# Designing a nanobody against an Immunity protein 63 domain

The target is an Immunity protein 63 domain-containing protein from Arcobacteraceae.

Target sequence: MYEKYKKELSLAKNKLLAIDFFLEKDSDCIATFGNGTTWKIDFNGKWYDNYSYISIRNESSSDNILGQKGVPIWMLIKIFGLDSKDFTTEDKLDFIINHKNKIFDETFQYKRIYDNIRKNIKV

Starting nanobody, numbered sequentially along the chain: QVQLQESGGGLVQAGGSLRLSCAASGRTIEYPTVGWYRQAPGKEREFVATINYERNTKYADSVKGRFTISRDNAKNTVYLQMNSLKPEDTAVYYCAASASFDDWLNPEDPSTYDYWGQGTQVTVSS

Computed backbone of the complex, before any changes:
């Protein structure tokens, strides 16, 4: 993970202990947390100057979004009926911790809800 | 149909400032990534800046520190504040918007964007 995200990553290490997620991988662009299951939390610093993205994925899923790319935290916040526009990194981590039982549940219909959000954007 | 309309272009002296606006007409685009590109005569279109819904930003090195991208989600409008303008900033400026997740696509790649504006001329005289 880039040095410019060091403060953010340190906060994540401390907060995610509450749900047994530990840093498993740290590269120039991506830090990955896991809890011994197929669920992962990624911090992605590849594309933007000022923030890492936070996303949730499940490596056992055959769905390309949930299984490989990850569901960004702003989309999960919207799925739960909230708006992420003013969330800090700490607010996003607290959201994950407070909703862990629903977020880390393979029966939650991420793809269908994600697709419904996206279809409001039309060409 | 969604159309993007740029405004705020014009002629300005070197060292001056302009503020460009990009507004969508027609349907509202929820959660878009918006980018600014520019094209000078005889050159390829180049990336200037991008902003996503959460206000994460990326700037081209040539404009970093001088240009600021921002968005007003209530007005569905994105702004490019251009300060300390130089003659080499002279170009047609285009806004572009994407319906895709910004986490998966390179916001500097023009193919990331689904919608493009018509462009607004910015001319910086010495």
């Amino acid at each position: 993970m880039y040095e410019k995200y060091k403060k953010e990553l340190s906060l994540a290490k401390n907060k995610l202990l509450a749900i047994d997620f530990f840093l498993e991988k740290d590269s120039d662009c991506i830090a990955t947390f896991g809890n011994g299951t197929t669920w992962k939390i990624d911090f992605n610093g590849k594309w933007y100057d000022n923030y890492s993205y936070i996303s949730i994925r499940n490596e056992s899923s055959s769905d390309n979004i949930l299984g490989q790319k990850g569901v960004p935290i702003w989309m999960l916040i919207k799925i739960f009926g909230l708006d992420s526009k003013d969330f800090t990194t700490e607010d996003k981590l607290d959201f994950i911790i407070n909703h862990k039982n629903k977020i880390f549940d393979e029966t939650f219909q991420y793809k269908r809800i994600y697709d419904n959000i996206r279809k409001n954007i039309k060409v | 149909q969604v159309q993007l309309q740029e405004s705020g272009g014009g002629l300005v002296q070197a060292g001056g400032s302009l503020r460009l606006s990009c507004a969508a007409s027609g349907r509202t685009i929820e959660y878009p990534t918006v980018g600014w590109y520019r094209q000078a005569p005889g050159k390829e279109r180049e990336f200037v800046a991008t902003i996503n819904y959460e206000r994460n930003t990326k700037y081209a090195d040539s404009v970093k520190g001088r240009f600021t991208i921002s968005r007003d989600n209530a007005k569905n409008t994105v702004y490019l504040q251009m300060n300390s303008l130089k003659p080499e900033d002279t170009a047609v400026y285009y806004c572009a918007a994407s319906a895709s997740f910004d986490d998966w696509l390179n916001p500097e790649d023009p193919s990331t964007y689904d919608y493009w504006g018509q462009g607004t001329q910015v001319t910086v005289s010495s």

All structures and outcomes here are computed predictions, untested by experiment.

## Contacts across the CDR loops

Should I prioritize the nanobody mutant E30R, N56M, D103A?

Result: No, predicted binding falls sharply. In the starting baseline, binder E30 forms a salt bridge with target K78, and binder N56 rests against target Y48 and Y51. Binder D103 makes a backbone hydrogen bond to target W47 and touches target Y53. The mutant has no reliable pose, so the cause is unresolved.

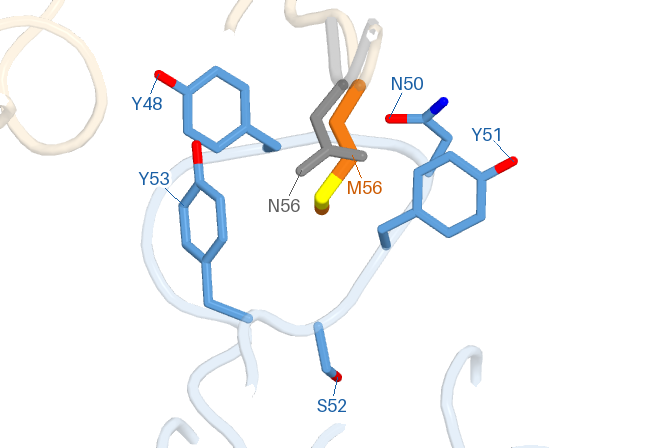
N56M overlaid on the baseline pose, with the old side chain gray, the new one orange and target residues, including Y48 and Y51, blue. Dashes in these pictures mark polar contacts in a single prediction; the description keeps to bonds found in a majority of the models.

Is Y59G, S100T, F101Y affinity-enhancing, affinity-reducing or affinity-neutral?

Result: Affinity-reducing, as modelled. Binder Y59 originally bonds through its backbone to target D49, binder S100 grazes target R118, and binder F101 sits against target W74, M75 and Y114. Glycine may loosen the backbone, or the added hydroxyl may suit that hydrophobic patch poorly, but the new contacts are uncertain.

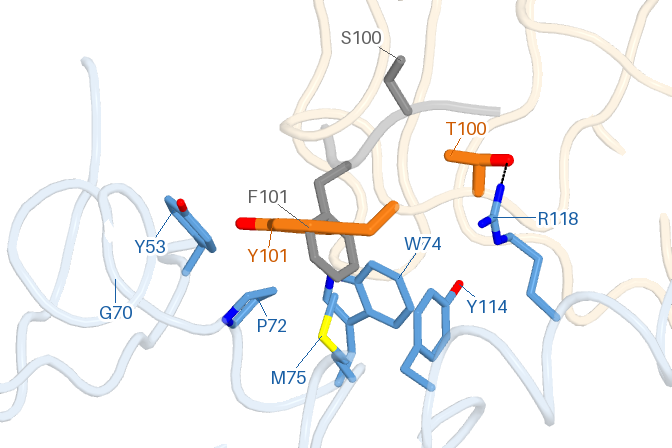
F101Y and S100T with target W74, M75, Y114 and R118.

Is binding lost with A99W, F101G, L105H?

Result: Yes, predicted binding declines steeply, leaving no dependable pose. Binder A99 only brushes target R118 and I121, as binder L105 does target W47. Glycine removes the ring that covers target W74 and M75, a plausible cost, although the bulky new tryptophan could also interfere.

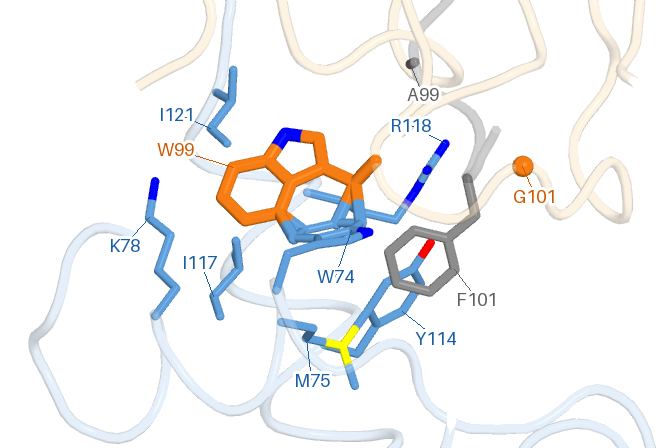
F101G and A99W with target W74, M75, R118 and I121.

Does P32Y, A99L, D103A deserve priority?

Result: No, computed binding is far weaker. Binder P32 has no stable contact in the baseline, and A99 is peripheral, while D103 meets target W47 and Y53. Both mutants carrying D103A fare badly, but neither isolates it or gives a trustworthy structure.

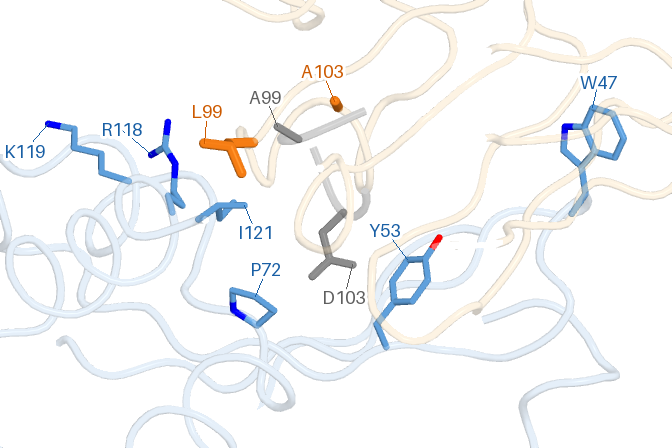
A99L and D103A with target W47, Y53, R118 and I121.

How would you categorise the effect of T28I, T57S, Y115H on affinity?

Result: Strongly affinity-reducing in the prediction. Binder T57 makes backbone hydrogen bonds with target D49 and N50, while binder T28 and Y115 skim target N120 and K122, respectively. Serine could keep those bonds, and the mutant's placement is uncertain, so the contacts do not explain the loss.

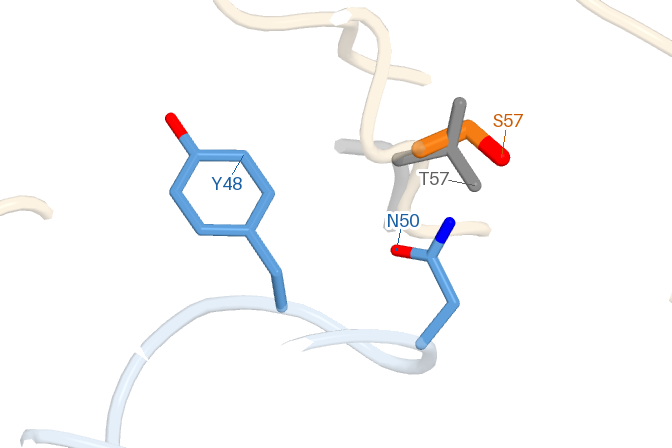
T57S overlaid on the baseline pose, with target Y48 and N50.

Does binding suffer with R27K, Y53F, S100D?

Result: Yes, it is predicted to decline. Binder Y53 hydrogen-bonds to target D83 and leans on target K85, whereas binder R27 and S100 hardly reach the target. Phenylalanine lacks the hydroxyl for that bond, but without a clear pose no single mutation can be blamed. The starting design remains the baseline.

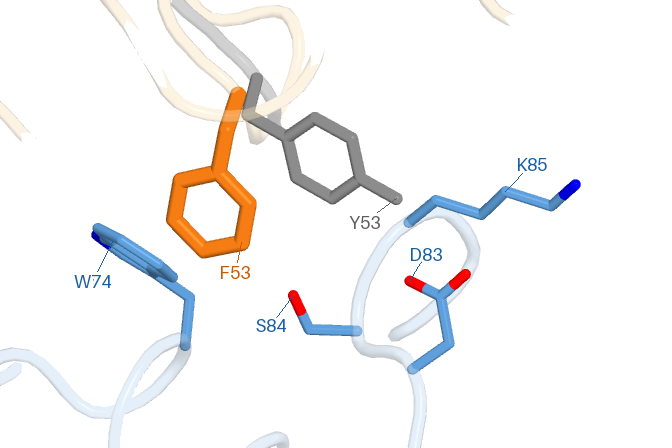
Binder Y53F overlaid on the baseline pose, with target W74, D83 and K85.

## CDR3 and the surrounding surface

Should I prioritize D103P when choosing which binders to make?

Result: Yes, predicted binding rises, and D103P joins the baseline. The backbone hydrogen bond at this position moves from target W47 to N44. Proline keeps the contact with target Y53 and adds target S55 and K69. Its ring may hold CDR3 in a shape that suits this surface.

Elsewhere, binder Y53, D102 and W104 gain packing against target W74, K69 and D42, respectively. The gain comes even though binder Y31 lets go of target K78 and binder Y53 loses its bond to target D83.

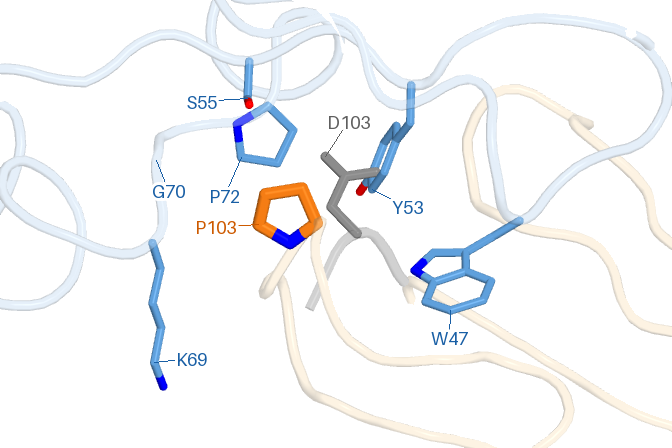
D103P with target W47, Y53, S55 and K69.

Does R27N, N56G, F101L enhance affinity, reduce it or leave it unchanged?

Result: It enhances predicted affinity, and all three mutations carry forward. Binder residue 27 trades a hydrogen bond to the target K119 backbone for contact with target K122. Binder G56 only grazes target Y48 and Y51, where asparagine packed and hydrogen-bonded. Binder L101 retains target W74, M75 and R118 but gives up Y114 and I121.

Binder R55 loses a backbone bond to target N50, while binder N52 and E54 gain contact with target Y51, including a hydrogen bond from E54. Glycine may let CDR2 settle closer, though its contribution is not isolated.

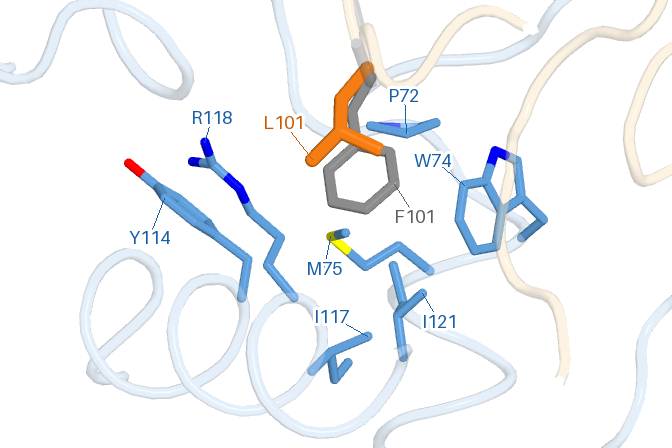
F101L with target W74, M75, Y114 and R118.

## CDR2 and the interface rim

Is binding lost with K58E?

Result: Yes, modelled binding drops sharply. Binder K58 lies against target Y48 and forms a salt bridge with target D49. The mutant cannot be placed reliably, but this single change probably turns attraction to D49 into repulsion.

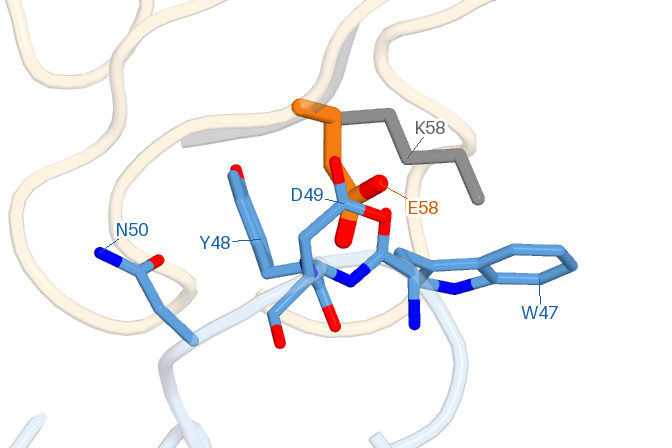
K58E overlaid on the baseline pose, with target Y48 and D49.

Is T28L, E54Y, P107A worth prioritizing?

Result: No, expected binding falls a long way, with no convincing pose. Binder E54 hydrogen-bonds to target Y51 and S84, touches W74 and pairs with the charge of K92. Tyrosine is larger and cannot form that salt bridge. Binder P107 packs against target W47 and Y48, so its replacement may also matter, while binder T28 is marginal.

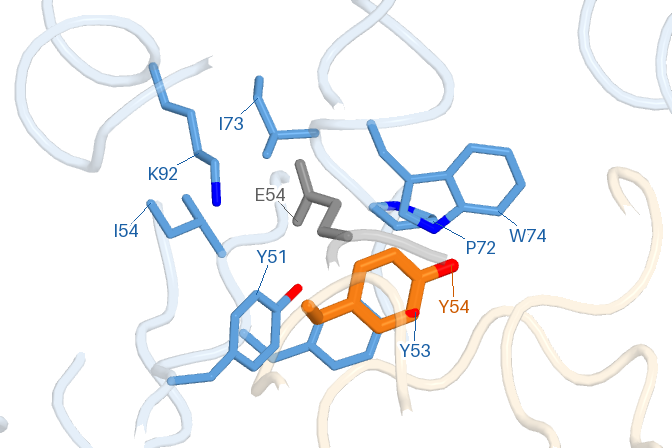
E54Y overlaid on the baseline pose, with target Y51, W74 and K92.

Which affinity category fits T28V, K58D: enhancing, reducing or neutral?

Result: Reducing, by a large predicted margin. Binder T28 only skims target I121 and V123, whereas K58D puts an acid in place of the lysine paired with target D49. The new geometry is unknown, but the parallel with K58E suggests charge repulsion.

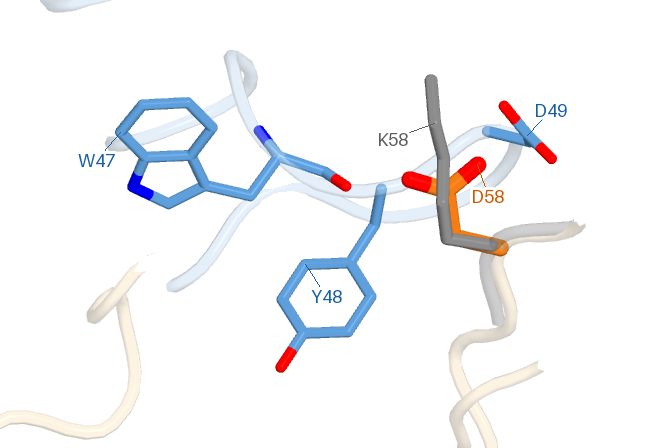
K58D overlaid on the baseline pose, with target W47, Y48 and D49.

Does R55Q, G56H, P107L cost binding?

Result: Yes, computed binding declines heavily. In the baseline, binder R55 touches target K85, binder G56 lies near target Y48 and Y51, and binder P107 meets target W47 and Y48. Histidine might crowd CDR2, or leucine might relax CDR3, but no reliable structure separates these possibilities.

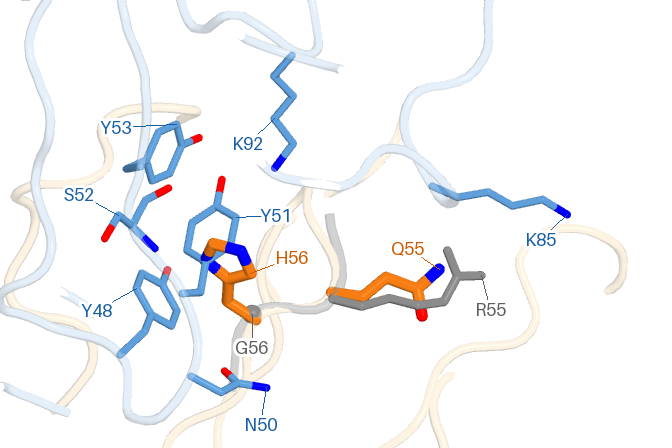
G56H and R55Q overlaid on the baseline pose, with target Y48, Y51 and K85.

Should I put I29F, E54V high on the list to make?

Result: No, predicted binding is much weaker, and the pose is unresolved. Binder I29 has no lasting target contact. Valine cannot reproduce the polar bonds from binder E54 to target Y51, S84 and K92, which makes it the likelier cause.

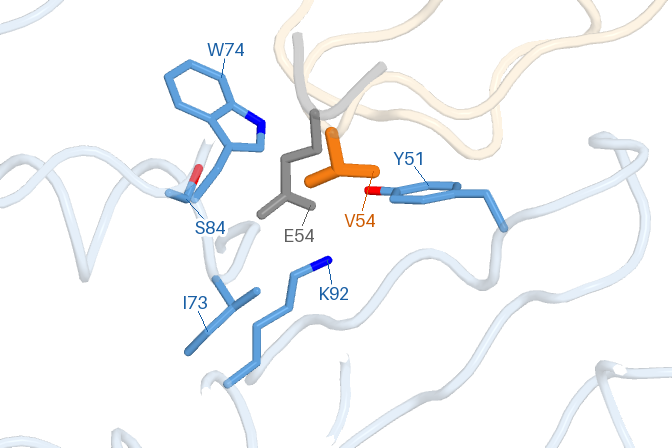
E54V overlaid on the baseline pose, with target Y51, S84 and K92.

How should N27D, T50I, E54G be classed for affinity?

Result: As strongly affinity-reducing in the model. Binder N27 touches target K122, and binder T50 brushes target Y48, while E54G removes the side chain bonded to target Y51, S84 and K92. No credible pose emerges. Every mutant replacing E54 fares badly, which suggests it matters, although each carries other mutations.

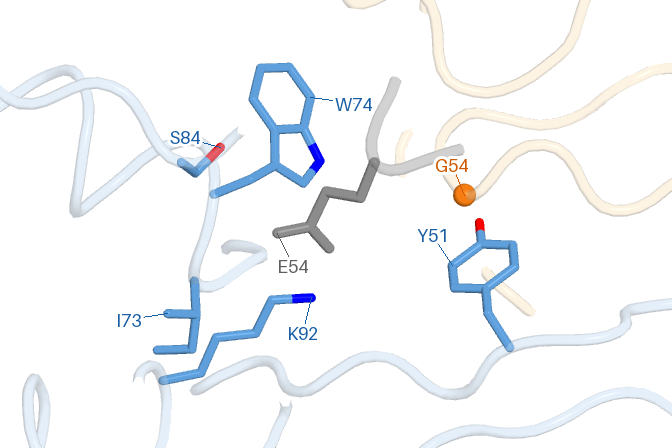
E54G with target Y51, W74, S84 and K92.

## The target surfaces around I121 and W47

Is binding lost with P32F, A99S?

Result: No, it improves in the prediction, and both mutations enter the baseline. Binder P32 touches target W74, whereas F32 packs against target I121, a reasonable hydrophobic partner. Binder S99 grazes target R118, where alanine has no stable contact.

Binder Y31 now meets target W74 and regains its packing and hydrogen bond with K78. In exchange, binder E30 loses its salt bridge to target K78, and binder P103 leaves target S55 and K69. A better-seated CDR1 may explain the gain, but neither mutation is tested alone.

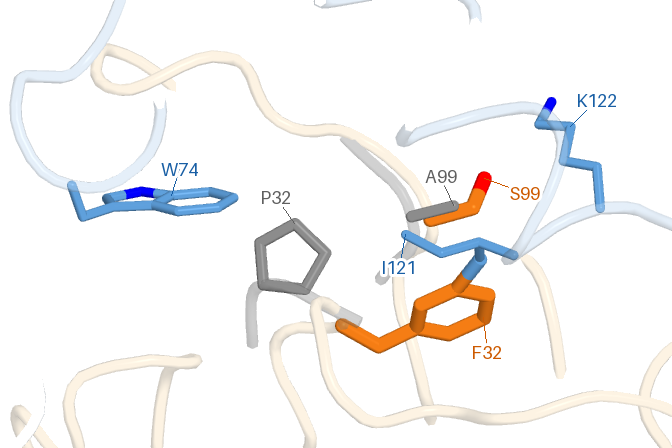
P32F and A99S with target W74, I121 and K122.

Would you prioritize K58N, N106Y, P107I?

Result: No, modelled binding falls steeply. Binder Y106 still touches target W47, and binder I107 keeps target W47 and Y48. Binder N58, however, loses lysine's salt bridge to target D49 and makes only glancing contact. Hydrogen bonds from binder N52 to target Y53 and from binder W104 to target W47 also disappear. A need for positive charge at binder position 58 would fit all its variants.

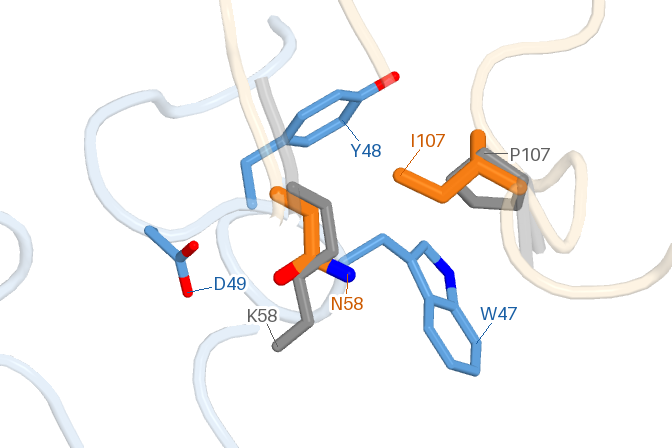
K58N and P107I with target W47, Y48 and D49.

Is N27R, G56M, W104D enhancing, reducing or neutral for affinity?

Result: Greatly reducing, as computed. Binder W104 spans target I30, D42, N44 and K69 and bonds to the K69 backbone. Aspartate bonds to target N44 and keeps the backbone bond to W47, but loses that broad packing, probably at considerable cost.

Binder R27 still touches target I121 but drops asparagine's bonds to the N120 and I121 backbone. Binder M56 adds packing on target Y48, Y51, S52 and Y53, yet neighbouring binder N52 and E54 lose hydrogen bonds, possibly through crowding.

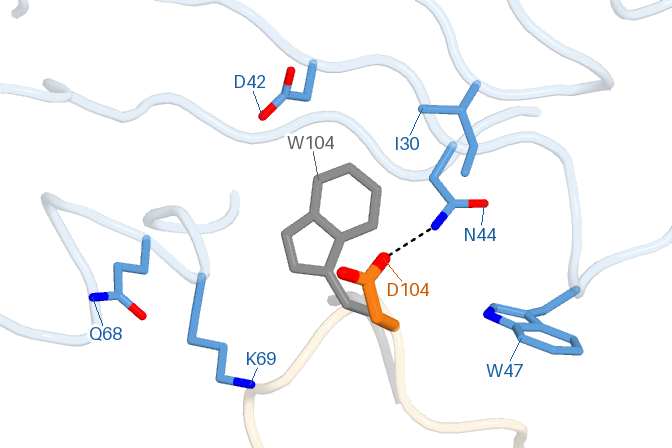
W104D with target I30, D42, N44 and K69.

Does binding weaken with N27R, N106D?

Result: Yes, predicted binding declines, and the baseline stands. Binder R27 bonds to the backbone of target K119 instead of N120 and I121, while binder D106 keeps the contact with target W47. CDR2 also shifts: binder N52 switches its bond from target Y53 to Y51, and binder R55 gains one to target N50. Binder E54 loses its bond to target S84, and binder K58 leaves target Y48. These indirect losses may contribute.

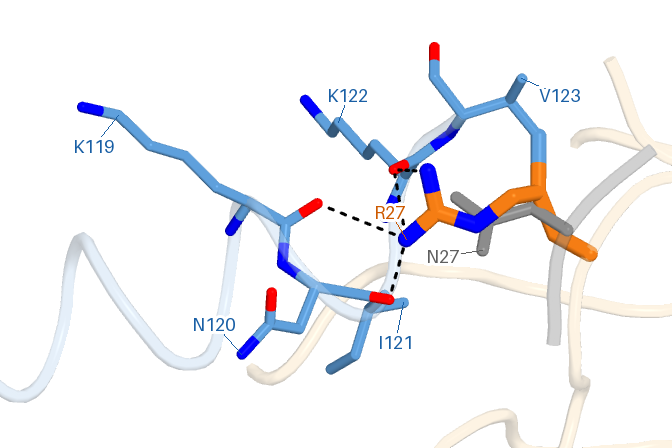
N27R with target K119, N120 and I121.

## What this target wants from a binder

The best design carries R27N, P32F, N56G, A99S, F101L and D103P, and is predicted to bind far better than the start.

Final sequence: QVQLQESGGGLVQAGGSLRLSCAASGNTIEYFTVGWYRQAPGKEREFVATINYERGTKYADSVKGRFTISRDNAKNTVYLQMNSLKPEDTAVYYCAASSSLDPWLNPEDPSTYDYWGQGTQVTVSS

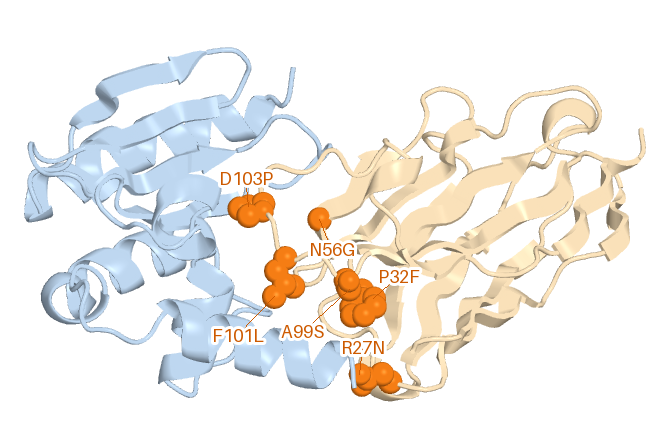
The final complex, with the target pale blue, the binder pale orange and side chains that differ from the start as orange spheres.

In CDR2, the predictions favor complementary charges. Binder K58, supported by framework K64, pairs with target D49. Binder E54 pairs with target K92 and hydrogen-bonds to Y51 and S84. The backbone of binder T57 and Y59 holds the target loop around D49, and a small residue appears to suit binder position 56.

In CDR3, they favor proline at 103, the only gain traced to a single mutation, and a broad aromatic side chain at 104. Hydrophobic binder L101 covers target W74 and M75, while binder P107 rests on target W47 and Y48. In CDR1, the favored combination is aromatic Y31 and F32 against the target's helices, with N27 bonding to the target backbone.

The predictions argue most directly against an acid at binder position 58. With less certainty, because the mutations come in groups, they also discourage replacing binder E54 or P107, adding bulk at 56, and stripping the hydrophobic side chains from 101 or 104.